Q: The target is the insertion element IS150 protein InsJ-like helix-turn-helix domain-containing protein.

Target sequence: MPKRSPRDQKAEELKQTGTLNPHADTVTDPLFQQNLFFDPRDLLQARYEMLRRHTAEQMSILEAAAAFGVSRPTFYQAQASFQRSGLAGLLPARRGPKGGHKLSAEVLDYVVSLRESERQLTTVQCVKAIQERFAITVHRRSLERALARRKKKPRQQT

Starting minibinder: QSATFDAFYDFMMTFIASRNRKELGRLLLIFRAFKEEVRKFPHLSRRDRRRFKKLEKIEKKLKKLQ

Predicted complex (target, then binder):
């Protein structure tokens, strides 16, 4: 039985730790194309280098987000979290329970806040932002149904 | 190239400075990839050799924390 390569072993670790970059294929930065150290599949490295390119090399926010395949809301969230917590702040938030209630109140509150800031966000864009922040994948229709349910039954304070 | 090594070094030092003990295993995996890439360089400058030795000393200390 052939042994797995070091690259395959790393992908397994990234999956197991929940730090696999879902947008690895969209990372276009040259340092992530030509060596084993900077790995586009590694969410931590991608987010760190994105912020460094903006801060240290004066790449615009729009350019940096595009080069690393993330949305503008995700860039701002990563920047604020890095300032607050350093590298630990660049890991995805782990709030969704497995196999159950992916669209928790926390997730839906995030979507509502995004649409307050950017009123024209499509549901597809919101699904992408959810995956970037919480590392969960939801169907567009599931998000639409959950948001509709909140409008019919106003959220009670806890 | 020297710019590539600088980017590797900057990330490594930032990760080490974070002192995130929960991520120690990940840091050691990244150390392995770093060393594999450095072996591919035909030459390291005097500065880059010094920095590489510094990182190797740090790696040895971190492995003792496991």
């Amino acid at each position: 039985m052939p042994k797995r390569s070091p690259r395959d072993q790393k992908a397994e670790e990234l999956k197991q730790t929940g730090t696999l970059n879902p947008h690895a294929d969209t990372v276009t930065d040259p340092l992530f194309q030509q060596n084993l150290f900077f790995d586009p599949r590694d969410l931590l490295q991608a987010r760190y280098e994105m912020l460094r390119r903006h801060t240290a090399e004066q790449m615009s926010i729009l350019e940096a987000a595009a080069a690393f395949g993330v949305s503008r809301p995700t860039f701002y969230q990563a920047q604020a979290s890095f300032q607050r917590s350093g590298l630990a702040g660049l890991l995805p938030a782990r709030r969704g329970p497995k196999g159950g209630h992916k669209l928790s109140a926390e997730v839906l509150d995030y979507v509502v806040s995004l649409r307050e800031s950017e009123r024209q966000l499509t549901t597809v864009q919101c699904v992408k932002a959810i995956q970037e922040r919480f590392a969960i994948t939801v169907h567009r229709r599931s998000l639409e149904r959950a948001l509709a349910r909140r409008k019919k039954k106003p959220r009670q304070q806890t | 190239q020297s710019a590539t090594f600088d980017a590797f070094y900057d990330f490594m030092m930032t990760f080490i400075a974070s002192r995130n003990r929960k991520e120690l295993g990940r840091l050691l995996l990244i150390f392995r990839a770093f060393k594999e890439e450095v072996r591919k360089f035909p030459h390291l400058s005097r500065r880059d050799r010094r920095r590489f030795k510094k990182l190797e000393k740090i790696e040895k200390k971190l492995k003792k924390l496991q």

How does this design sit?

A: The binder's first helix lays F8, F11, T14 and F15 across a patch including target F37, F38, Y48 and L87. Its second helix also meets target F37, and reaches E13, L36 and D42. All structures and binding outcomes here are computed, not measured.

Q: The first design substitutes T to Y at binder position 14 and E to I at position 37. What happens?

A: T14 hydrogen-bonds to target Y48, and E37 to the backbone of target L36. The variant is expected to be a much weaker binder. It has no reliable predicted placement; losing those bonds may matter, but neither substitution can be singled out.

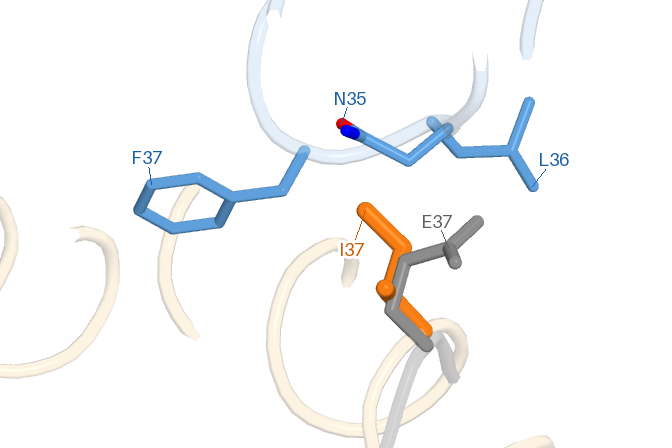
E to I at position 37, overlaid on the starting pose, with the old side chain gray, the new orange, and target N35, L36 and F37 blue. Dashes in these pictures mark polar contacts in a single prediction; only those that persist from model to model count as bonds in the text.

Q: What about F to N at position 11?

A: F11 rests against target F37, Q45 and Y48. This substitution is computed to be strongly unfavorable. Again no dependable pose emerges; small, polar asparagine probably cannot replace the ring's packing.

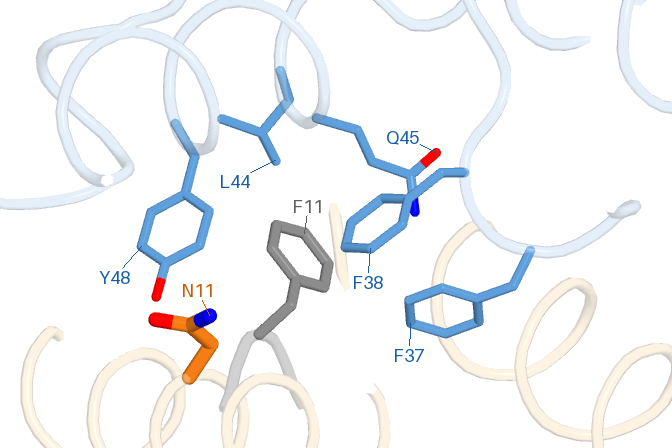
F to N at position 11, overlaid on the starting pose near target F37, Q45 and Y48.

Q: And I to Y at position 30?

A: I30 touches target F37. By the model, this design is far more likely to bind, and it becomes the current lead. Tyrosine keeps that contact, reaches target Q45 and hydrogen-bonds to target D42. A ring with a polar tip seems to suit this partly polar site.

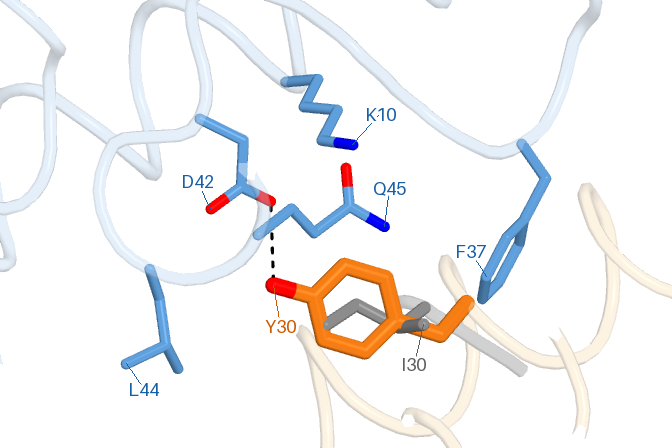
I to Y at position 30, beside target F37, D42 and Q45.

Q: Suppose T to N at position 14 accompanies Y to I at position 30?

A: T14 contacts target Y48, F82 and L87, while Y30 bonds to target D42. A much weaker binder is expected. N14 keeps the bond to target Y48 but leaves F82, and I30 loses target D42 and Q45. Either loss could contribute.

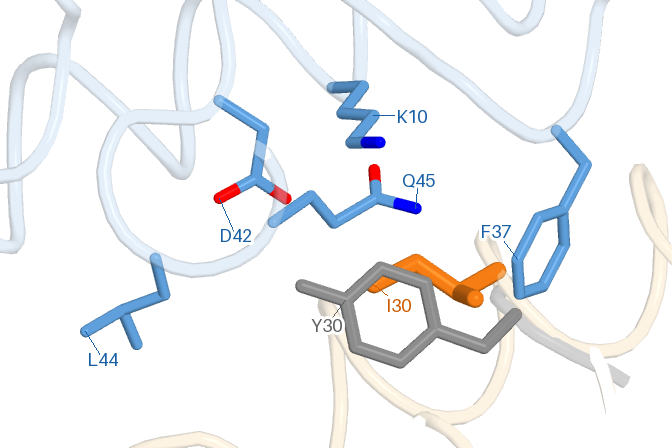
Y to I at position 30, near target K10, F37 and D42.

Q: How about E to Y at position 23 with Y to F at position 30?

A: E23 lies near the like-charged target E13; Y30 meets target F37, D42 and Q45. The pair is computed to be unfavorable. Y23 touches target T17, and F30 touches target K10 and F37. The missing hydroxyl at position 30 is a plausible cause, though it is not isolated.

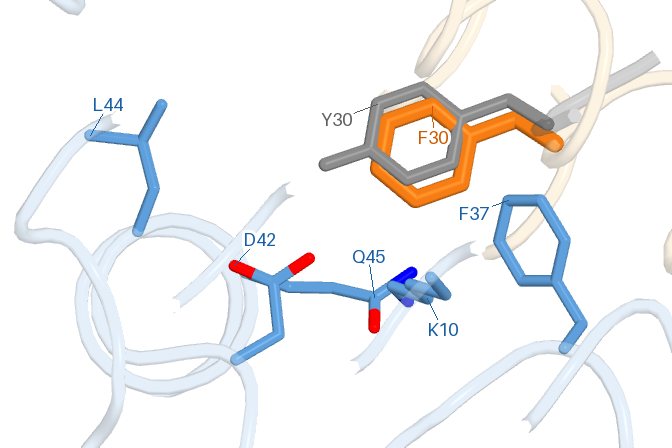
Y to F at position 30, with target K10, F37 and D42.

Q: What does Y to K at position 30 do alone?

A: It removes the ring lying against target F37, D42 and Q45. The design is less likely to bind, by the model. Lysine forms a salt bridge with target D42 and hydrogen bonds to Q45 and the F37 backbone, but approaches target K10. Charge repulsion and lost aromatic packing may outweigh those bonds.

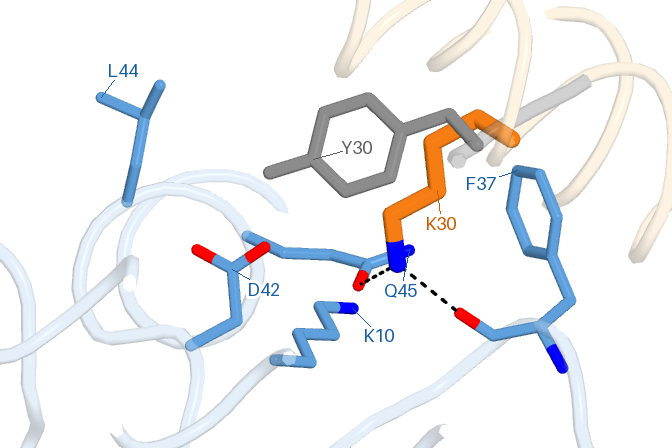
Y to K at position 30, among target K10, F37, D42 and Q45.

Q: What about A to K at position 3 plus F to Y at position 15?

A: A3 has no lasting target contact, and F15 sits on target L44 and L87. This design is expected to be a stronger binder, so both substitutions join the current lead. K3 stays unengaged and Y15 touches the same leucines. Elsewhere, binder D10 meets target R52 and binder R26 pairs with target E13. The substituted residues' own contacts do not explain the gain.

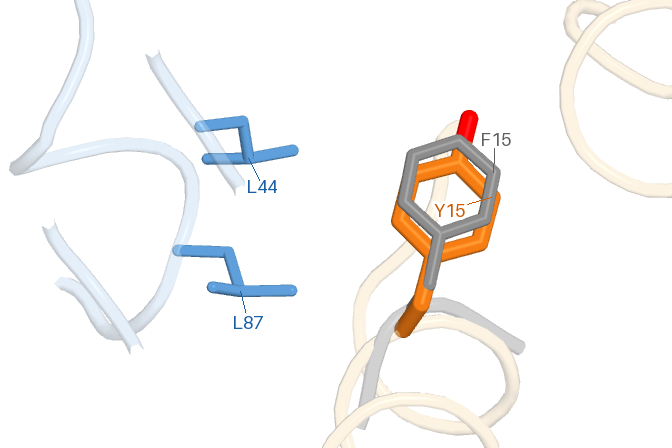
F to Y at position 15, against target L44 and L87.

Q: On this background, what does Y to I at position 30 do?

A: Y30 still touches target F37, D42 and Q45. Replacing it is computed to be highly unfavorable. Isoleucine retains only F37, and binder T14 loses its bond to target Y48. This lone substitution suggests that tyrosine's reach to the polar residues matters.

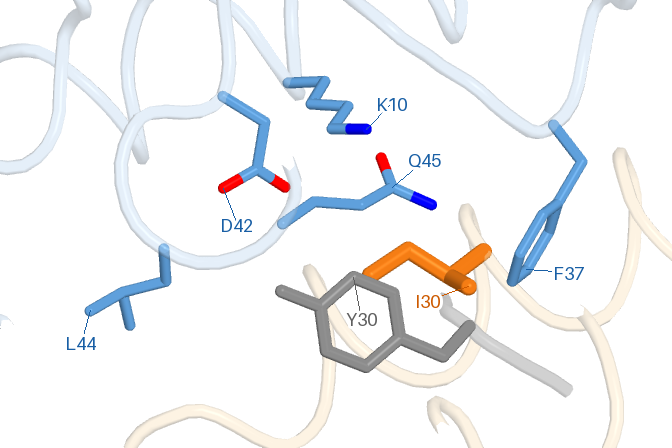
Y to I at position 30, facing target F37, D42 and Q45.

Q: And E to L at position 37?

A: E37 touches target N35 and bonds to the L36 backbone. By the model, binding becomes less likely. Leucine leans on target L36, but its side chain cannot hydrogen-bond, which probably accounts for the cost.

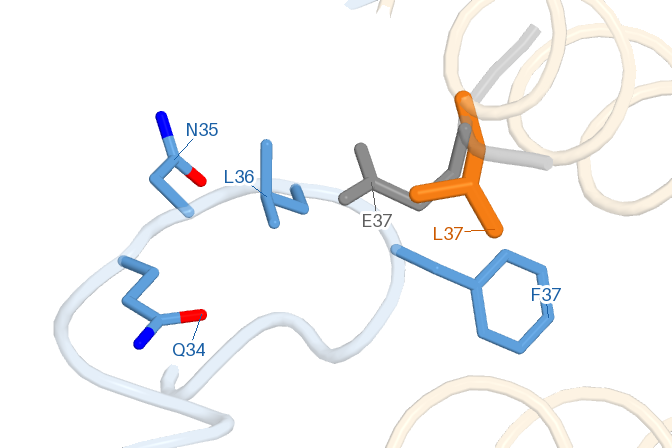
E to L at position 37, by target N35 and L36.

Q: How does F to R at position 11 fare?

A: In the current lead, F11 nestles among target F37, F38, L44, Q45 and Y48. The variant is expected to be a weaker binder. Arginine keeps F37 and F38 and forms a salt bridge with target E49, but lies near target R52 and R53. Like asparagine, it appears a poor replacement for a hydrophobic ring, here with added repulsion.

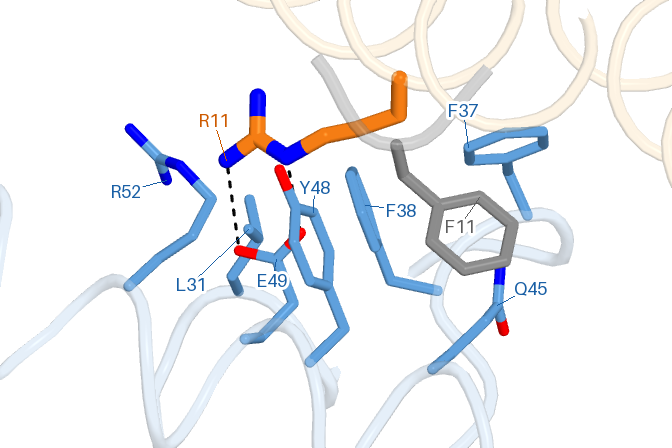
F to R at position 11, with target F37, Y48, E49 and R52.

Q: What comes of F to M at position 8 with N to L at position 20?

A: F8 contacts target N35, F37 and F38, while N20, in the binder's loop, has no stable partner. The combination is computed to be favorable and becomes the current lead. M8 keeps both target phenylalanines, L20 reaches target L87 and A88, and binder E37 and K40 gain hydrogen bonds. Added hydrophobic coverage or methionine's flexibility could help; their shares are unknown.

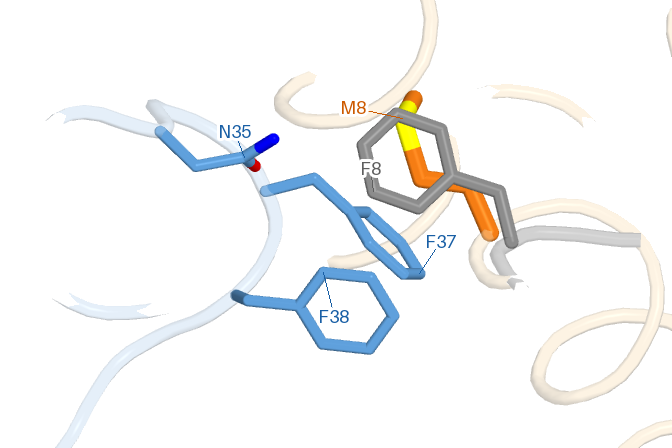
F to M at position 8, beside target N35, F37 and F38.

Q: And M to Y at position 12 with E to N at position 37?

A: M12 rests on target F37; E37 bonds to target N35 and the L36 backbone. This design is less likely to bind, by the model. Y12 only grazes target F37, which binder Y30 also loses, and N37 keeps just the bond to target N35. Poorer packing and a shorter reach may both contribute.

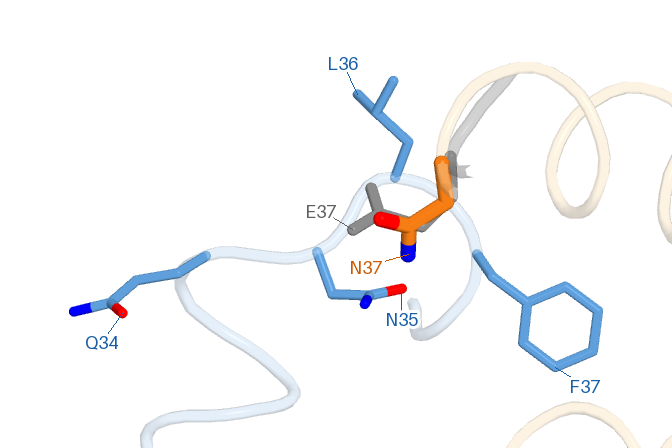
E to N at position 37, near target N35, L36 and F37.

Q: What about R to K at position 26?

A: R26 touches target E13, hydrogen-bonds to T17 and T19, and forms a salt bridge with D42. The substitution is computed to be roughly neutral, so the current lead stays. Lysine keeps all but the salt bridge, suggesting that bridge is dispensable.

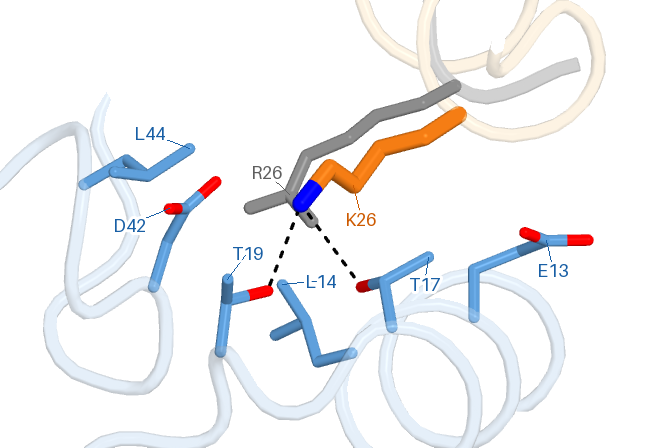
R to K at position 26, among target E13, T17, T19 and D42.

Q: How about A to P at position 7 and R to G at position 19?

A: A7 touches target F38, and R19 target A88. By the model, binding is about as likely as before, and neither is kept. Proline adds target L31 and R52, while glycine gives up its contact, so the effects may cancel.

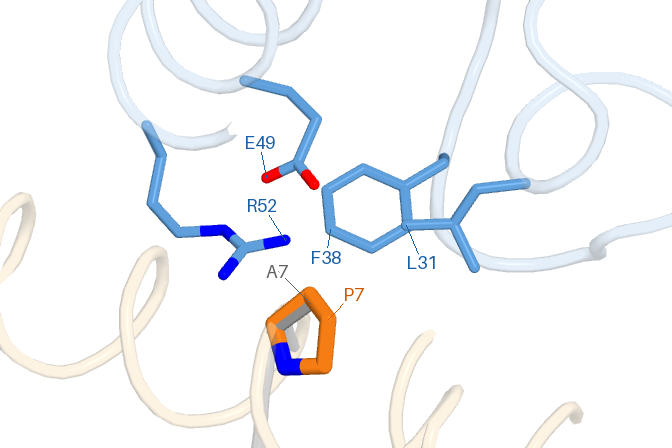
A to P at position 7, with target L31, F38 and R52.

Q: Suppose T to P at position 4 comes with Y to I at position 30?

A: T4 lies against target L31, and Y30 against target F37, D42 and Q45. A weaker binder is expected. Proline preserves its contact, whereas isoleucine again loses D42 and Q45, making position 30 the likelier cause.

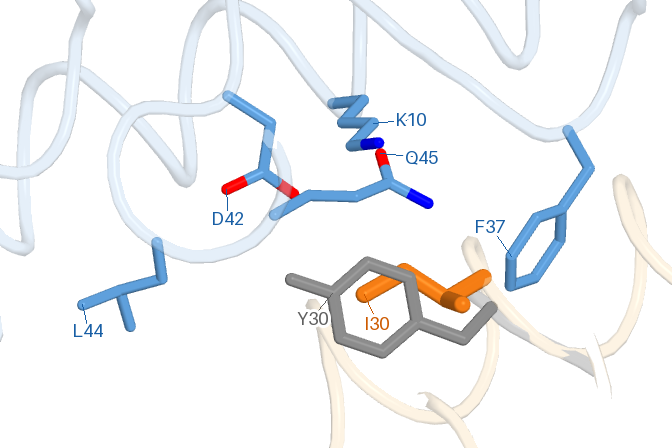
Y to I at position 30, alongside target F37, D42 and Q45.

Q: And L to Q at position 29 with K to T at position 40?

A: L29 touches target E13; K40 meets target L36 and bonds to the Q34 backbone. Expected binding strength is about unchanged, and the current lead stands. Q29 shifts to target K10, and T40 just brushes target L36, so neither original contact looks essential.

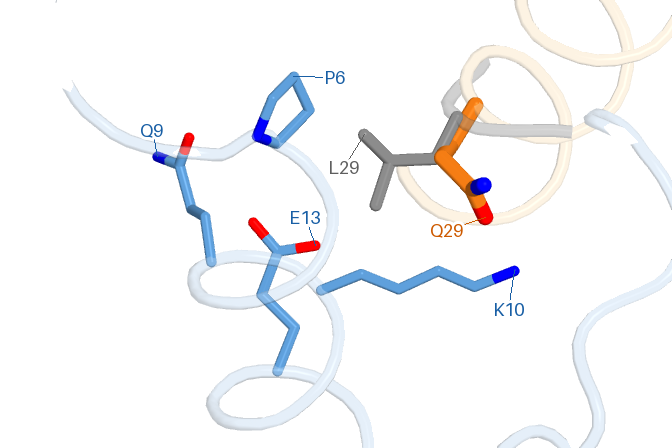
L to Q at position 29, near target K10 and E13.

Q: Which design ranks best overall?

A: The one with A to K at position 3, F to M at position 8, F to Y at position 15, N to L at position 20 and I to Y at position 30. It is expected to be a much stronger binder than the start, with a confidently predicted interface.

Its sequence: QSKTFDAMYDFMMTYIASRLRKELGRLLLYFRAFKEEVRKFPHLSRRDRRRFKKLEKIEKKLKKLQ

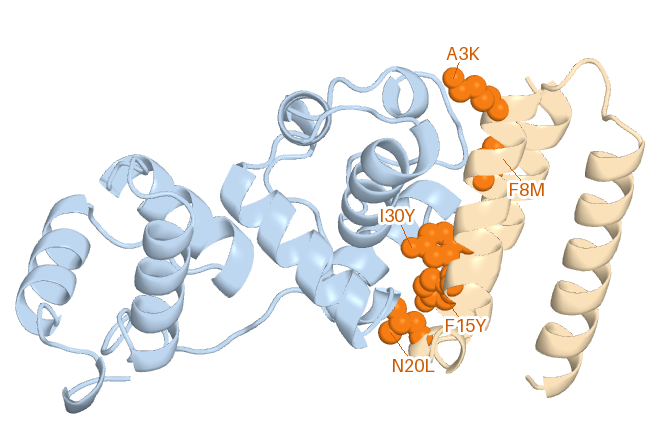
The whole complex, target pale blue and binder pale orange, with side chains that differ from the start as orange spheres.

Q: What does this target want from a binder?

A: The predictions favor two aromatic anchors against target F37: phenylalanine at binder position 11, and tyrosine at position 30, which also bonds to target D42. They favor glutamate at position 37, within reach of target N35 and the L36 backbone. Threonine at position 14, methionines at 8 and 12, tyrosine at 15 and leucine at 20 fill out the preferred interface, though their evidence comes only from paired substitutions. Positions 7, 19, 26, 29 and 40 appear more tolerant. The predictions argue against asparagine or arginine at 11, isoleucine, lysine and probably phenylalanine at 30, and side chains at 37 that give up the backbone hydrogen bond.